The surface this antibody Fv covers on its target, dihydrofolate reductase from Dismasvirus, is made of several strands, the loops beside them and a short helical stretch. It mixes acidic, basic and nonpolar side chains. All structures and binding effects described here come from computation, and none has been measured.

Target sequence: MTTDAIAVWAEALEPGGTSSVMGADTPSGLPWPDQPKDMQHFRRLTAGRTLVMGRKTFDMLPMSMKTREHLRERPMIVLTRDTSRLHAVTAGLLIQGIGWVEDERTAGSLLRELAKPSTIWDHYAERPVAVIGGKGVIELFAPHLDRLEVTRVHGRYVGDVAAPSDSVFDCFTPAGSVQTDGLTFHTYHRRNRA

Starting binder: VH: QVQLQQSGAELMKPGASVKISCKATGYNIIGYTLAWVKQRPGHGLEWIGEIEPDIGVTNYNEKFKGKATFTADTSSNTAYMQLSSLTSEDSAVYYCARGLRGRRVLDYWGQGTTLTVSS VL: DIQMTQTTSSLSASLGDRVTISCRASQDISNYLNWYQQKPDGTVKLLIYYAGKLHSGVPSRFSGSGSGTDYSLTISNLEQEDIATYFCQQGKSLPLTFGGGTKLEIK

Predicted structure:
Amino acid sequence: MTTDAIAVWAEALEPGGTSSVMGADTPSGLPWPDQPKDMQHFRRLTAGRTLVMGRKTFDMLPMSMKTREHLRERPMIVLTRDTSRLHAVTAGLLIQGIGWVEDERTAGSLLRELAKPSTIWDHYAERPVAVIGGKGVIELFAPHLDRLEVTRVHGRYVGDVAAPSDSVFDCFTPAGSVQTDGLTFHTYHRRNRA
Amino acid sequence: QVQLQQSGAELMKPGASVKISCKATGYNIIGYTLAWVKQRPGHGLEWIGEIEPDIGVTNYNEKFKGKATFTADTSSNTAYMQLSSLTSEDSAVYYCARGLRGRRVLDYWGQGTTLTVSS
Amino acid sequence: DIQMTQTTSSLSASLGDRVTISCRASQDISNYLNWYQQKPDGTVKLLIYYAGKLHSGVPSRFSGSGSGTDYSLTISNLEQEDIATYFCQQGKSLPLTFGGGTKLEIK
């Protein structure tokens, strides 16, 4: 079996259009009111995975996700050019900033490095990966991912973080959908690589 | 087996409205888009637009805005297209087709519904 | 809107022949190019997606090629069941647009 690298995100439409958002500057980091079923879904999908994200997504995560206990199960890699500033506020935590992932090729290189035993990557390696945002980071990794786990939050909401473009789905096909209480959980599997 | 079964042929007068149905079997429409395509002799195939049935979001070809309206009923696994203010230019065969997010490919098509608009 | 052109509107060929049908986009479509077969009774089926990938259940005598703005569908070893009209369609941007079709007849 391959590395089982996935993306996980939730999105909703913006008011008055067809654009979607996936985040906001709120206590939860989300544009919509508390969605316990989506939070439970996210926790289930990400348990035991190294989380890869952009700096803006990291800054918007609730502090409860940045505790030593939470990070032990979900260590974090944050893509940022300013690794010194990140490390100054995250010292001693399983949060690693890196600045060298800039394109599709280097995104693939990171996933290959994390799939191997490594003294450099230590706690972050040999775990399946979940890419959790934002838009650009998900788009960057999409060609290398095995599965997309997308929550459609019903309704329209104002947010600060745009959802990934539809082109992310180019390499994927629907594999199942579950509708529940104003949410739809969509699973997409990578199309045949041959 | 994925199948899209459309409603039968329609003979209509100018100025009327018509609603064409597209019932899906063998899959759940929530996970896909559903497109509508018009075919007139000599004019080829025209994409009218699409609907995402899980949330009801529609994308219309600008040429057909105000002419076509899409709806879906997820409980009956059925999509609908309404055409309003019919003219002779609306005489055509209309197809529904299942769409995939991303590449915008139409992988399964209905049998077509012939609409004739005559005075 | 992206215009799709199939300059050959009809072709006539013999059983067993190899036929190539061309399709040109008005701008780069980055292999977001699909091919459909419409039988005389009106039945439409997907043959090829993403320029060259064979849809499930489609015979291997069908193949697609091309890139950028220029694409082709090739049918080798023509059979009687291949009597149809063939359409290309771009999936790069909305609205989706189709070529005018190429009608294939077998003698």

The prefixes H: and L: mark the binder's heavy and light chains, and residues without a prefix belong to the target. Numbering runs sequentially along each chain and follows no antibody scheme. Each variant is compared with the parent, meaning the best design so far. The first parent is the starting binder, which cannot be placed on the target with confidence.

## Variant 1: H:R101Y

Bearing the H:R101Y substitution in CDR-H3, the binder is predicted to bind the target less strongly. A flexible, positively charged side chain gives way to a neutral aromatic ring. Neither parent nor variant has a reliable pose, so no contact can explain the difference, and H:R101 stays.

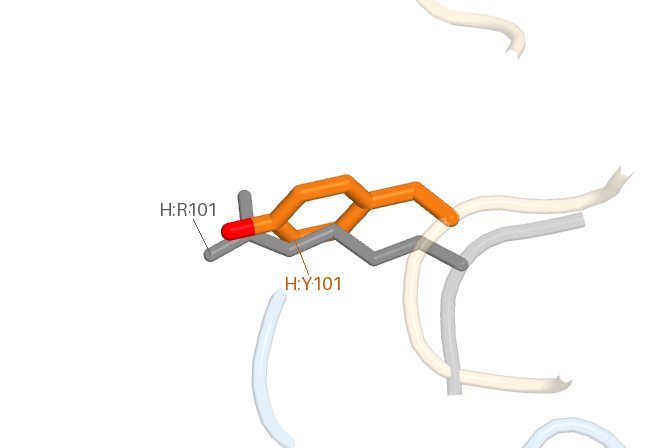
H:R101Y, with the old binder laid onto the new pose and no target residue near enough to draw; close-ups show the old side chain in gray, the new one in orange and target residues in blue. In every panel, a dashed line is a polar contact in that particular model; the description keeps to bonds found in a majority of the models.

## Variant 2: L:Y32F

It is through L:Y32F that the binder is modified, and its predicted affinity for the target falls. This change in CDR-L1 keeps the ring and removes the hydroxyl. The placement remains uncertain, so we cannot say whether that hydroxyl meets the target. The tyrosine is retained.

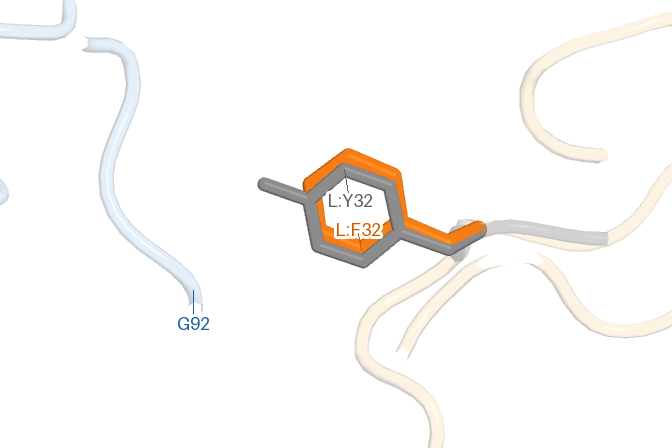
L:Y32F near target G92, with the old binder laid onto the new pose.

## Variant 3: H:L100F

All told, the H:L100F variant is expected to bind the target more strongly. With leucine at this CDR-H3 position there is no dependable pose. With phenylalanine one emerges, and the ring rests against P174 in a target strand.

Proline offers a compact nonpolar ring that pairs well with an aromatic face, which may give the loop a foothold. This variant becomes the parent.

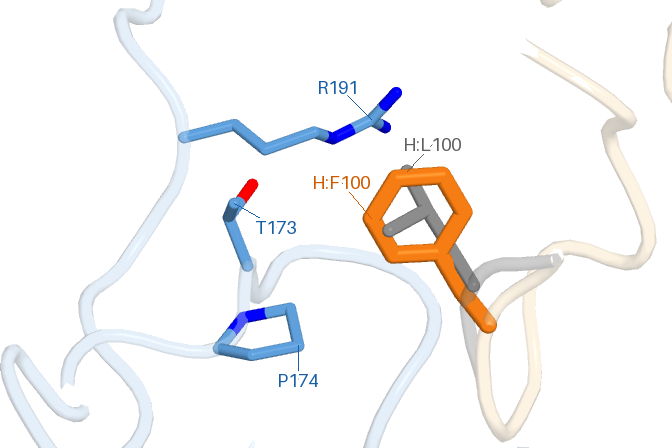
H:L100F with target T173, P174 and R191.

## Variant 4: H:R104K

Here H:R104K keeps predicted binding about steady. In the parent, this CDR-H3 arginine forms a salt bridge with D166 in the target's helical stretch. The lysine makes no lasting contact with the target, while H:R101 comes to lie against D166.

The neighboring arginine may make up for the loss, or the salt bridge may contribute little to begin with. With no clear gain, the parent keeps H:R104.

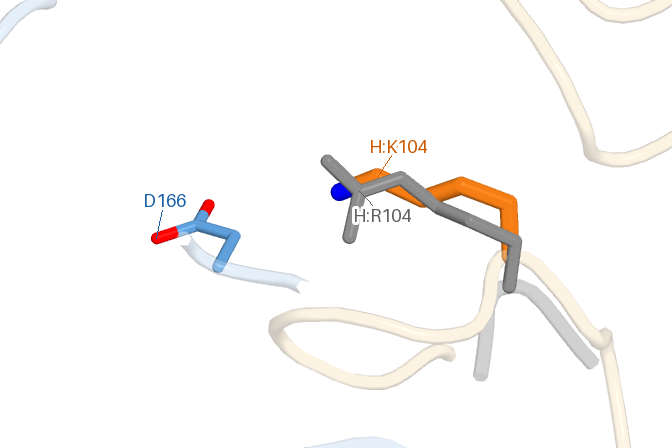
H:R104K with target D166.

## Variant 5: H:F100I

With H:F100I, the binder is predicted to bind the target far less strongly. The contact between the phenyl ring and P174 gives way to a model with no trustworthy placement.

Isoleucine is hydrophobic too, but it is smaller, branches close to the backbone and has no flat face. Since leucine also fares worse than phenylalanine, nonpolar character alone seems insufficient. H:F100 stays.

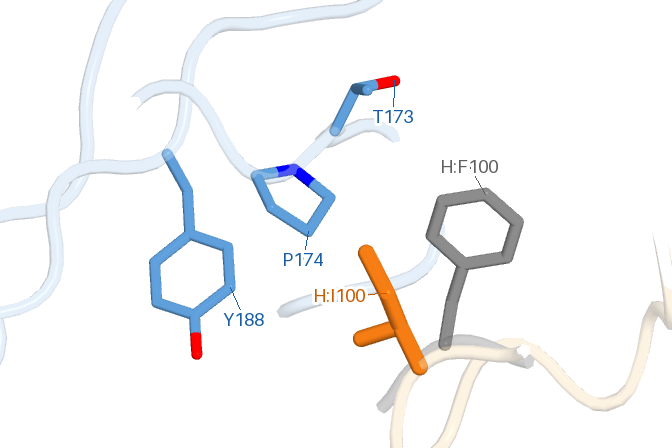
H:F100I with target T173, P174 and Y188, the variant laid onto the parent's pose.

## Variant 6: H:F100R

The binder is modified through H:F100R, and its computed affinity falls sharply. Once again, removing the ring that meets P174 leaves the pose unresolved.

Arginine has ample reach and a planar tip, but that tip is charged and prefers water or a polar partner. Length is apparently no substitute for a nonpolar ring, and the parent is unchanged.

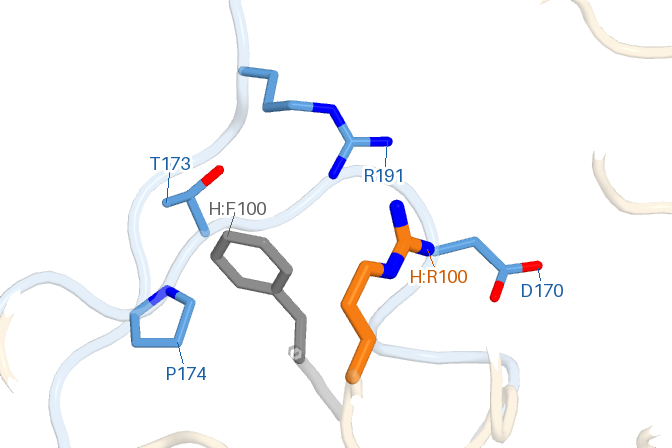
H:F100R with target D170, T173, P174 and R191.

## Variant 7: H:G102R

Overall, the H:G102R variant is predicted to bind the target much more weakly. The parent's glycine, in the middle of CDR-H3, only grazes D166, F169 and D170. With arginine, the binder can no longer be positioned reliably.

Two nearby aspartates might seem to invite a positive charge. However, the change makes an unbroken run of arginines from H:R101 to H:R104, and crowding or repulsion could disturb the loop. Without a pose, that remains conjecture. The change is dropped.

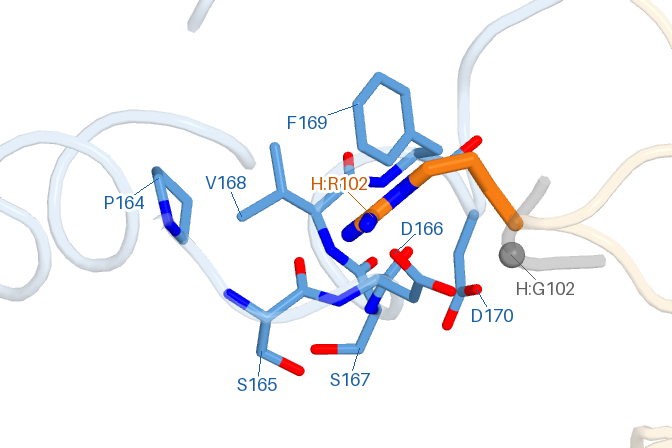
H:G102R with target residues P164 through D170, the variant laid onto the parent's pose.

## Variant 8: H:E52H

In the model, H:E52H raises binding. The glutamate in CDR-H2 forms a salt bridge with R152 on a target strand, and the histidine makes a hydrogen bond to the same residue. Elsewhere, H:D54 settles against R152, H:N59 against T18 and H:F100 against F169.

A salt bridge is not automatically the best way to meet a charge, because burying charged groups costs their hydration. A neutral histidine can accept a hydrogen bond at lower cost, and it may let the surrounding residues fit more closely. H:E52H is carried forward alongside H:L100F.

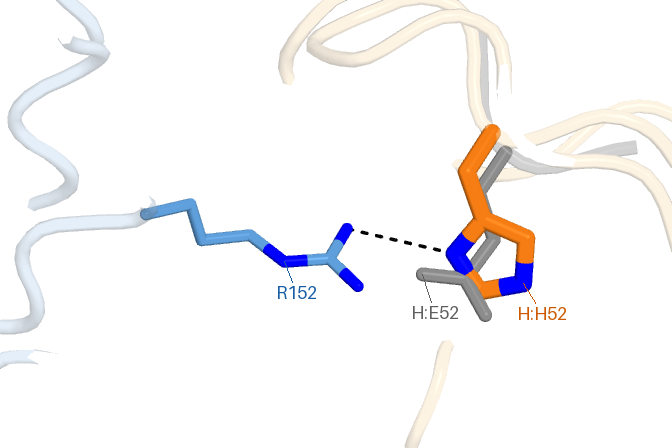
H:E52H with target R152.

## Variant 9: H:V57I

Carrying H:V57I, the binder is expected to bind the target less strongly. The valine in CDR-H2 lies against L13. Isoleucine keeps that contact and also reaches T18, but H:F100 loses touch with F169, F172 and T173.

The added bulk may nudge the binder enough to loosen CDR-H3. A local gain has to be weighed against the whole interface, and H:V57 stays.

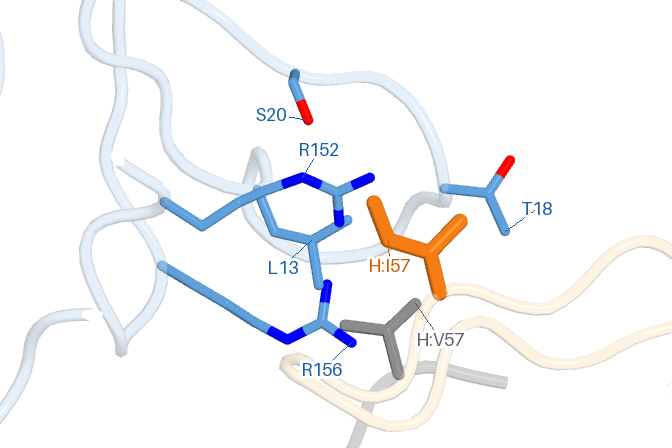
H:V57I with target L13, T18, S20, R152 and R156.

## Variant 10: H:G102L

H:G102L is the change made to the binder, and its predicted affinity rises greatly. Where glycine only brushes D166, F169 and D170, leucine nestles against L13, S19 and S20, with a backbone hydrogen bond to D166.

The pose also shifts. In CDR-H2, H:P53 gains a backbone hydrogen bond to Q179, H:T58 gains one to R156, and H:N59 also hydrogen bonds to R156. In exchange, H:N59 leaves T18, and H:F100 leaves F172 and T173.

Leucine plausibly fills a space that glycine leaves empty, without the charge that arginine brings. Because the binder moves, the benefit probably includes the new CDR-H2 bonds as well. This variant is the new parent.

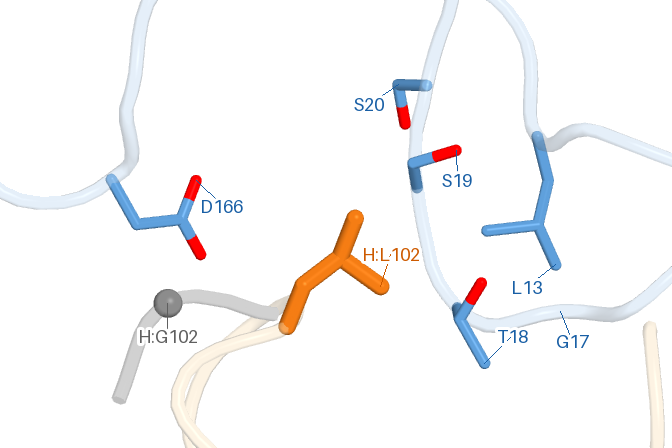
H:G102L with target L13, G17, T18, S19, S20 and D166, the old binder laid onto the new pose.

## Variant 11: H:L102Y

On balance, the H:L102Y variant is computed to bind the target far more weakly. Tyrosine keeps the contacts with S19 and S20 and the backbone hydrogen bond to D166. It also leans on D166, but no longer meets L13.

The long, rigid ring seems unable to reproduce leucine's fit against that nonpolar side chain. Taken with glycine and arginine, this suggests a site for a medium-sized aliphatic residue. H:L102 is kept.

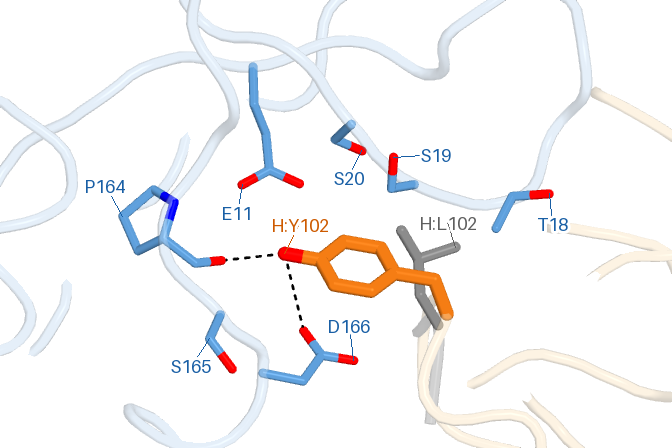
H:L102Y with target E11, T18, S19, S20, P164, S165 and D166.

## Variant 12: H:R103F

Here H:R103F lowers predicted binding by a wide margin. This CDR-H3 arginine lies along D166, donates a hydrogen bond to its backbone and forms a salt bridge with D170. Phenylalanine merely skims S167 and D170.

The effects spread to its neighbors. H:L102 loses L13, S19 and its backbone bond to D166, and touches D170 instead, while H:F100 picks up P174. A phenyl ring has neither the charge nor the donors to engage this acidic stretch, so the arginine probably helps hold the whole loop in place. It remains in the parent.

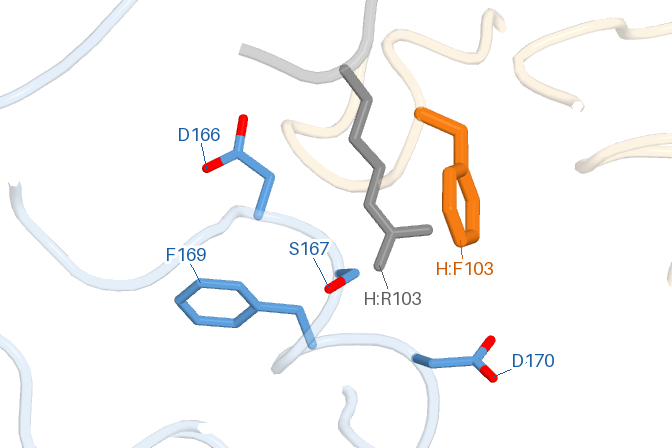
H:R103F with target D166, S167, F169 and D170.

## Variant 13: H:H52K

Bearing H:H52K, the binder is predicted to bind the target much less strongly. Histidine hydrogen bonds to R152, whereas the lysine variant has no well-defined pose.

Lysine cannot accept a hydrogen bond when charged, and it would bring a positive group close to the target's arginine. Repulsion is a reasonable inference, since both glutamate and histidine can pair with R152. H:H52 stays.

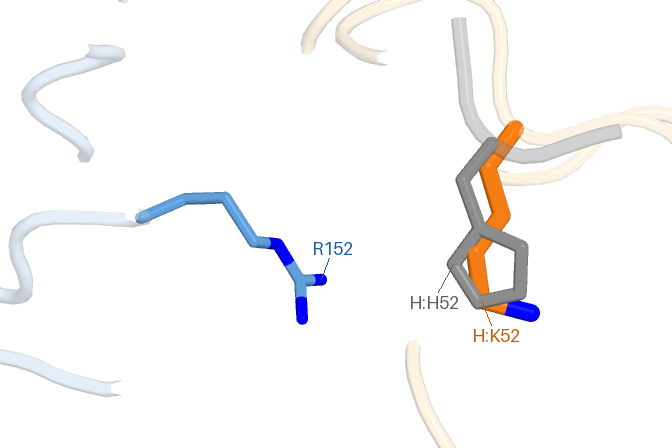
H:H52K with target R152.

## Variant 14: H:R101Y

The binder is again modified through H:R101Y, now in a parent with a defined pose, and its modelled affinity falls steeply. The arginine forms salt bridges with E11 and D166 and lies against D166 and F169, despite the like charge of R152 close by.

Tyrosine touches R152 and F169 but cannot form those salt bridges. The bond from H:P53 to Q179 and the contact between H:L102 and L13 also disappear. Attraction to the acids appears to outweigh repulsion from R152, and the change is set aside.

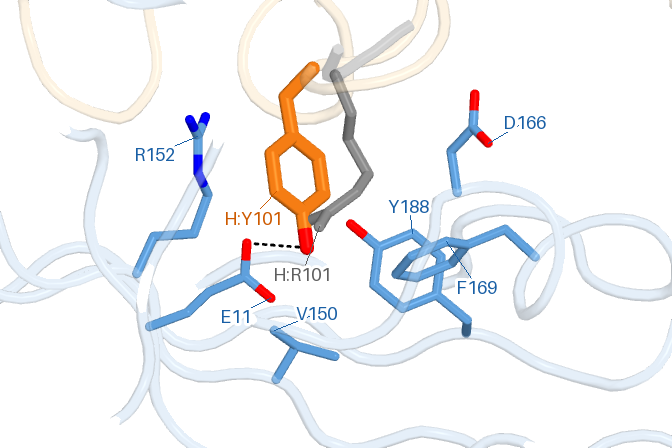
H:R101Y with target E11, V150, R152, D166, F169 and Y188.

## Variant 15: H:F100V

All told, the H:F100V variant is expected to bind the target far more weakly. In the current pose, the phenylalanine sits against F169 and Y188. Valine reaches neither and only brushes D166, and H:R103 loses its hydrogen bond to the D166 backbone.

Valine seems too short for this aromatic patch. Although its partners shift with the pose, phenylalanine outperforms each alternative tried here, and it is retained.

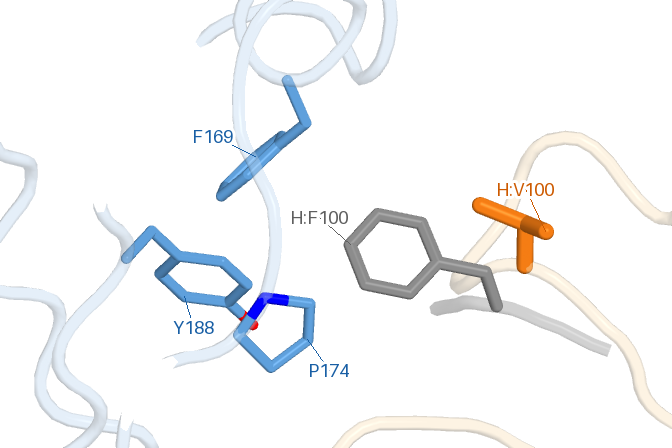
H:F100V with target F169, P174 and Y188.

## Variant 16: H:I55E

In this case, H:I55E greatly lowers predicted binding. The isoleucine in CDR-H2 rests against R152 and H154. With glutamate, no placement of the binder is convincing.

An acid near an arginine can look attractive, but arginine also offers a stretch of hydrocarbon that a nonpolar side chain can cover. Glutamate may sacrifice that packing while putting a negative charge right beside H:D54. The parent keeps H:I55.

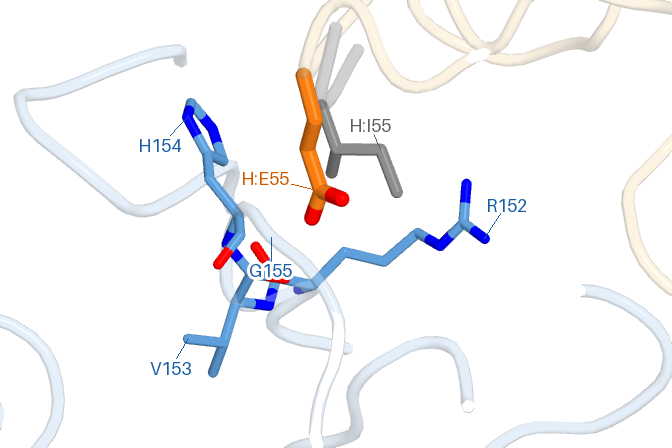
H:I55E with target R152, V153, H154 and G155, the variant laid onto the parent's pose.

## Variant 17: H:R101H

With the H:R101H substitution, the binder is predicted to bind the target far less strongly. Histidine touches R152 but gives up the arginine's salt bridges with E11 and D166 and its contact with F169. H:R104 gains a hydrogen bond to the T18 backbone, while H:P53 loses its bond to Q179.

Histidine is shorter than arginine and mostly uncharged at neutral pH. Together with tyrosine, it points to a need for a long, positive side chain here. H:R101 stays.

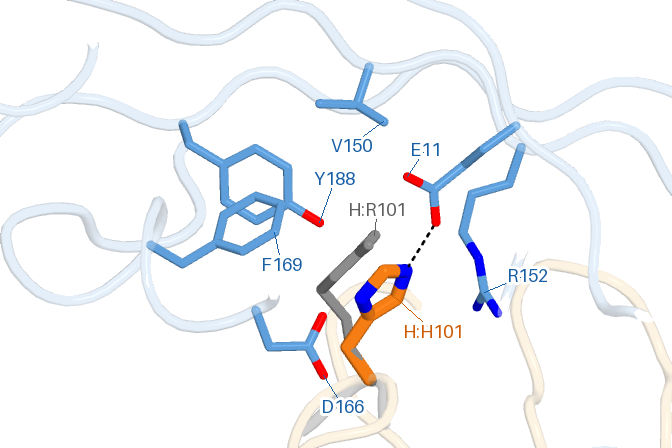
H:R101H with target E11, V150, R152, D166, F169 and Y188.

## The resulting design

The best design is variant 10, which combines H:E52H, H:L100F and H:G102L. It is predicted to bind far more strongly than the starting binder, and its interface is modelled with confidence.

Final binder: VH: QVQLQQSGAELMKPGASVKISCKATGYNIIGYTLAWVKQRPGHGLEWIGEIHPDIGVTNYNEKFKGKATFTADTSSNTAYMQLSSLTSEDSAVYYCARGFRLRRVLDYWGQGTTLTVSS VL: DIQMTQTTSSLSASLGDRVTISCRASQDISNYLNWYQQKPDGTVKLLIYYAGKLHSGVPSRFSGSGSGTDYSLTISNLEQEDIATYFCQQGKSLPLTFGGGTKLEIK

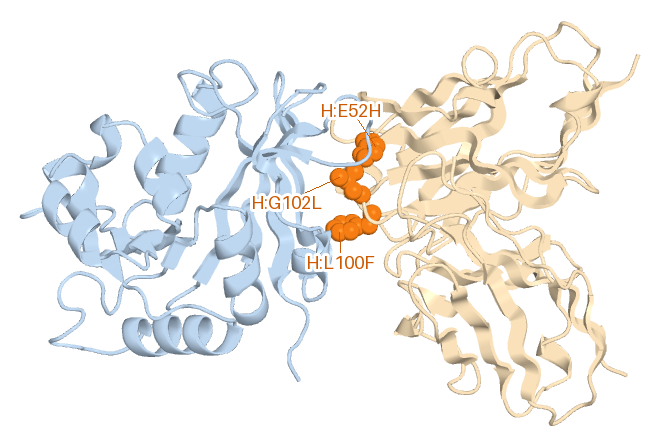
The whole final complex, with the target in pale blue, the binder in pale orange and the side chains that differ from the start as orange spheres.

## What the target asks of a binder

The predictions favor an interface carried by CDR-H3 and CDR-H2. In CDR-H3, they call for an aromatic ring at H:100 against F169 and Y188, and a medium-sized aliphatic side chain at H:102 against L13, S19 and S20. Arginines at H:101 and H:103 engage the acids E11, D166 and D170. H:104 tolerates lysine, though this is seen only in an earlier pose.

In CDR-H2, the favored arrangement surrounds R152, with histidine at H:52 as a hydrogen-bonding partner and nonpolar isoleucine at H:55. Valine is preferred to isoleucine at H:57, beside L13. H:D54 adds a salt bridge to R152 and hydrogen bonds to H154, Q179, T184 and H186, although no variant tests its contribution. Also untested are the bonds from H:P53 to Q179 and from H:T58 and H:N59 to R156, and the contacts of H:I30, H:Y32 and L:L94.

The predictions discourage aliphatic or charged replacements at H:100, arginine or tyrosine at H:102, and rings in place of the arginines at H:101 and H:103. Near R152, they disfavor lysine at H:52 and glutamate at H:55. Overall, they favor pairing charges at the acidic patch while keeping close-fitting nonpolar side chains on either side of it.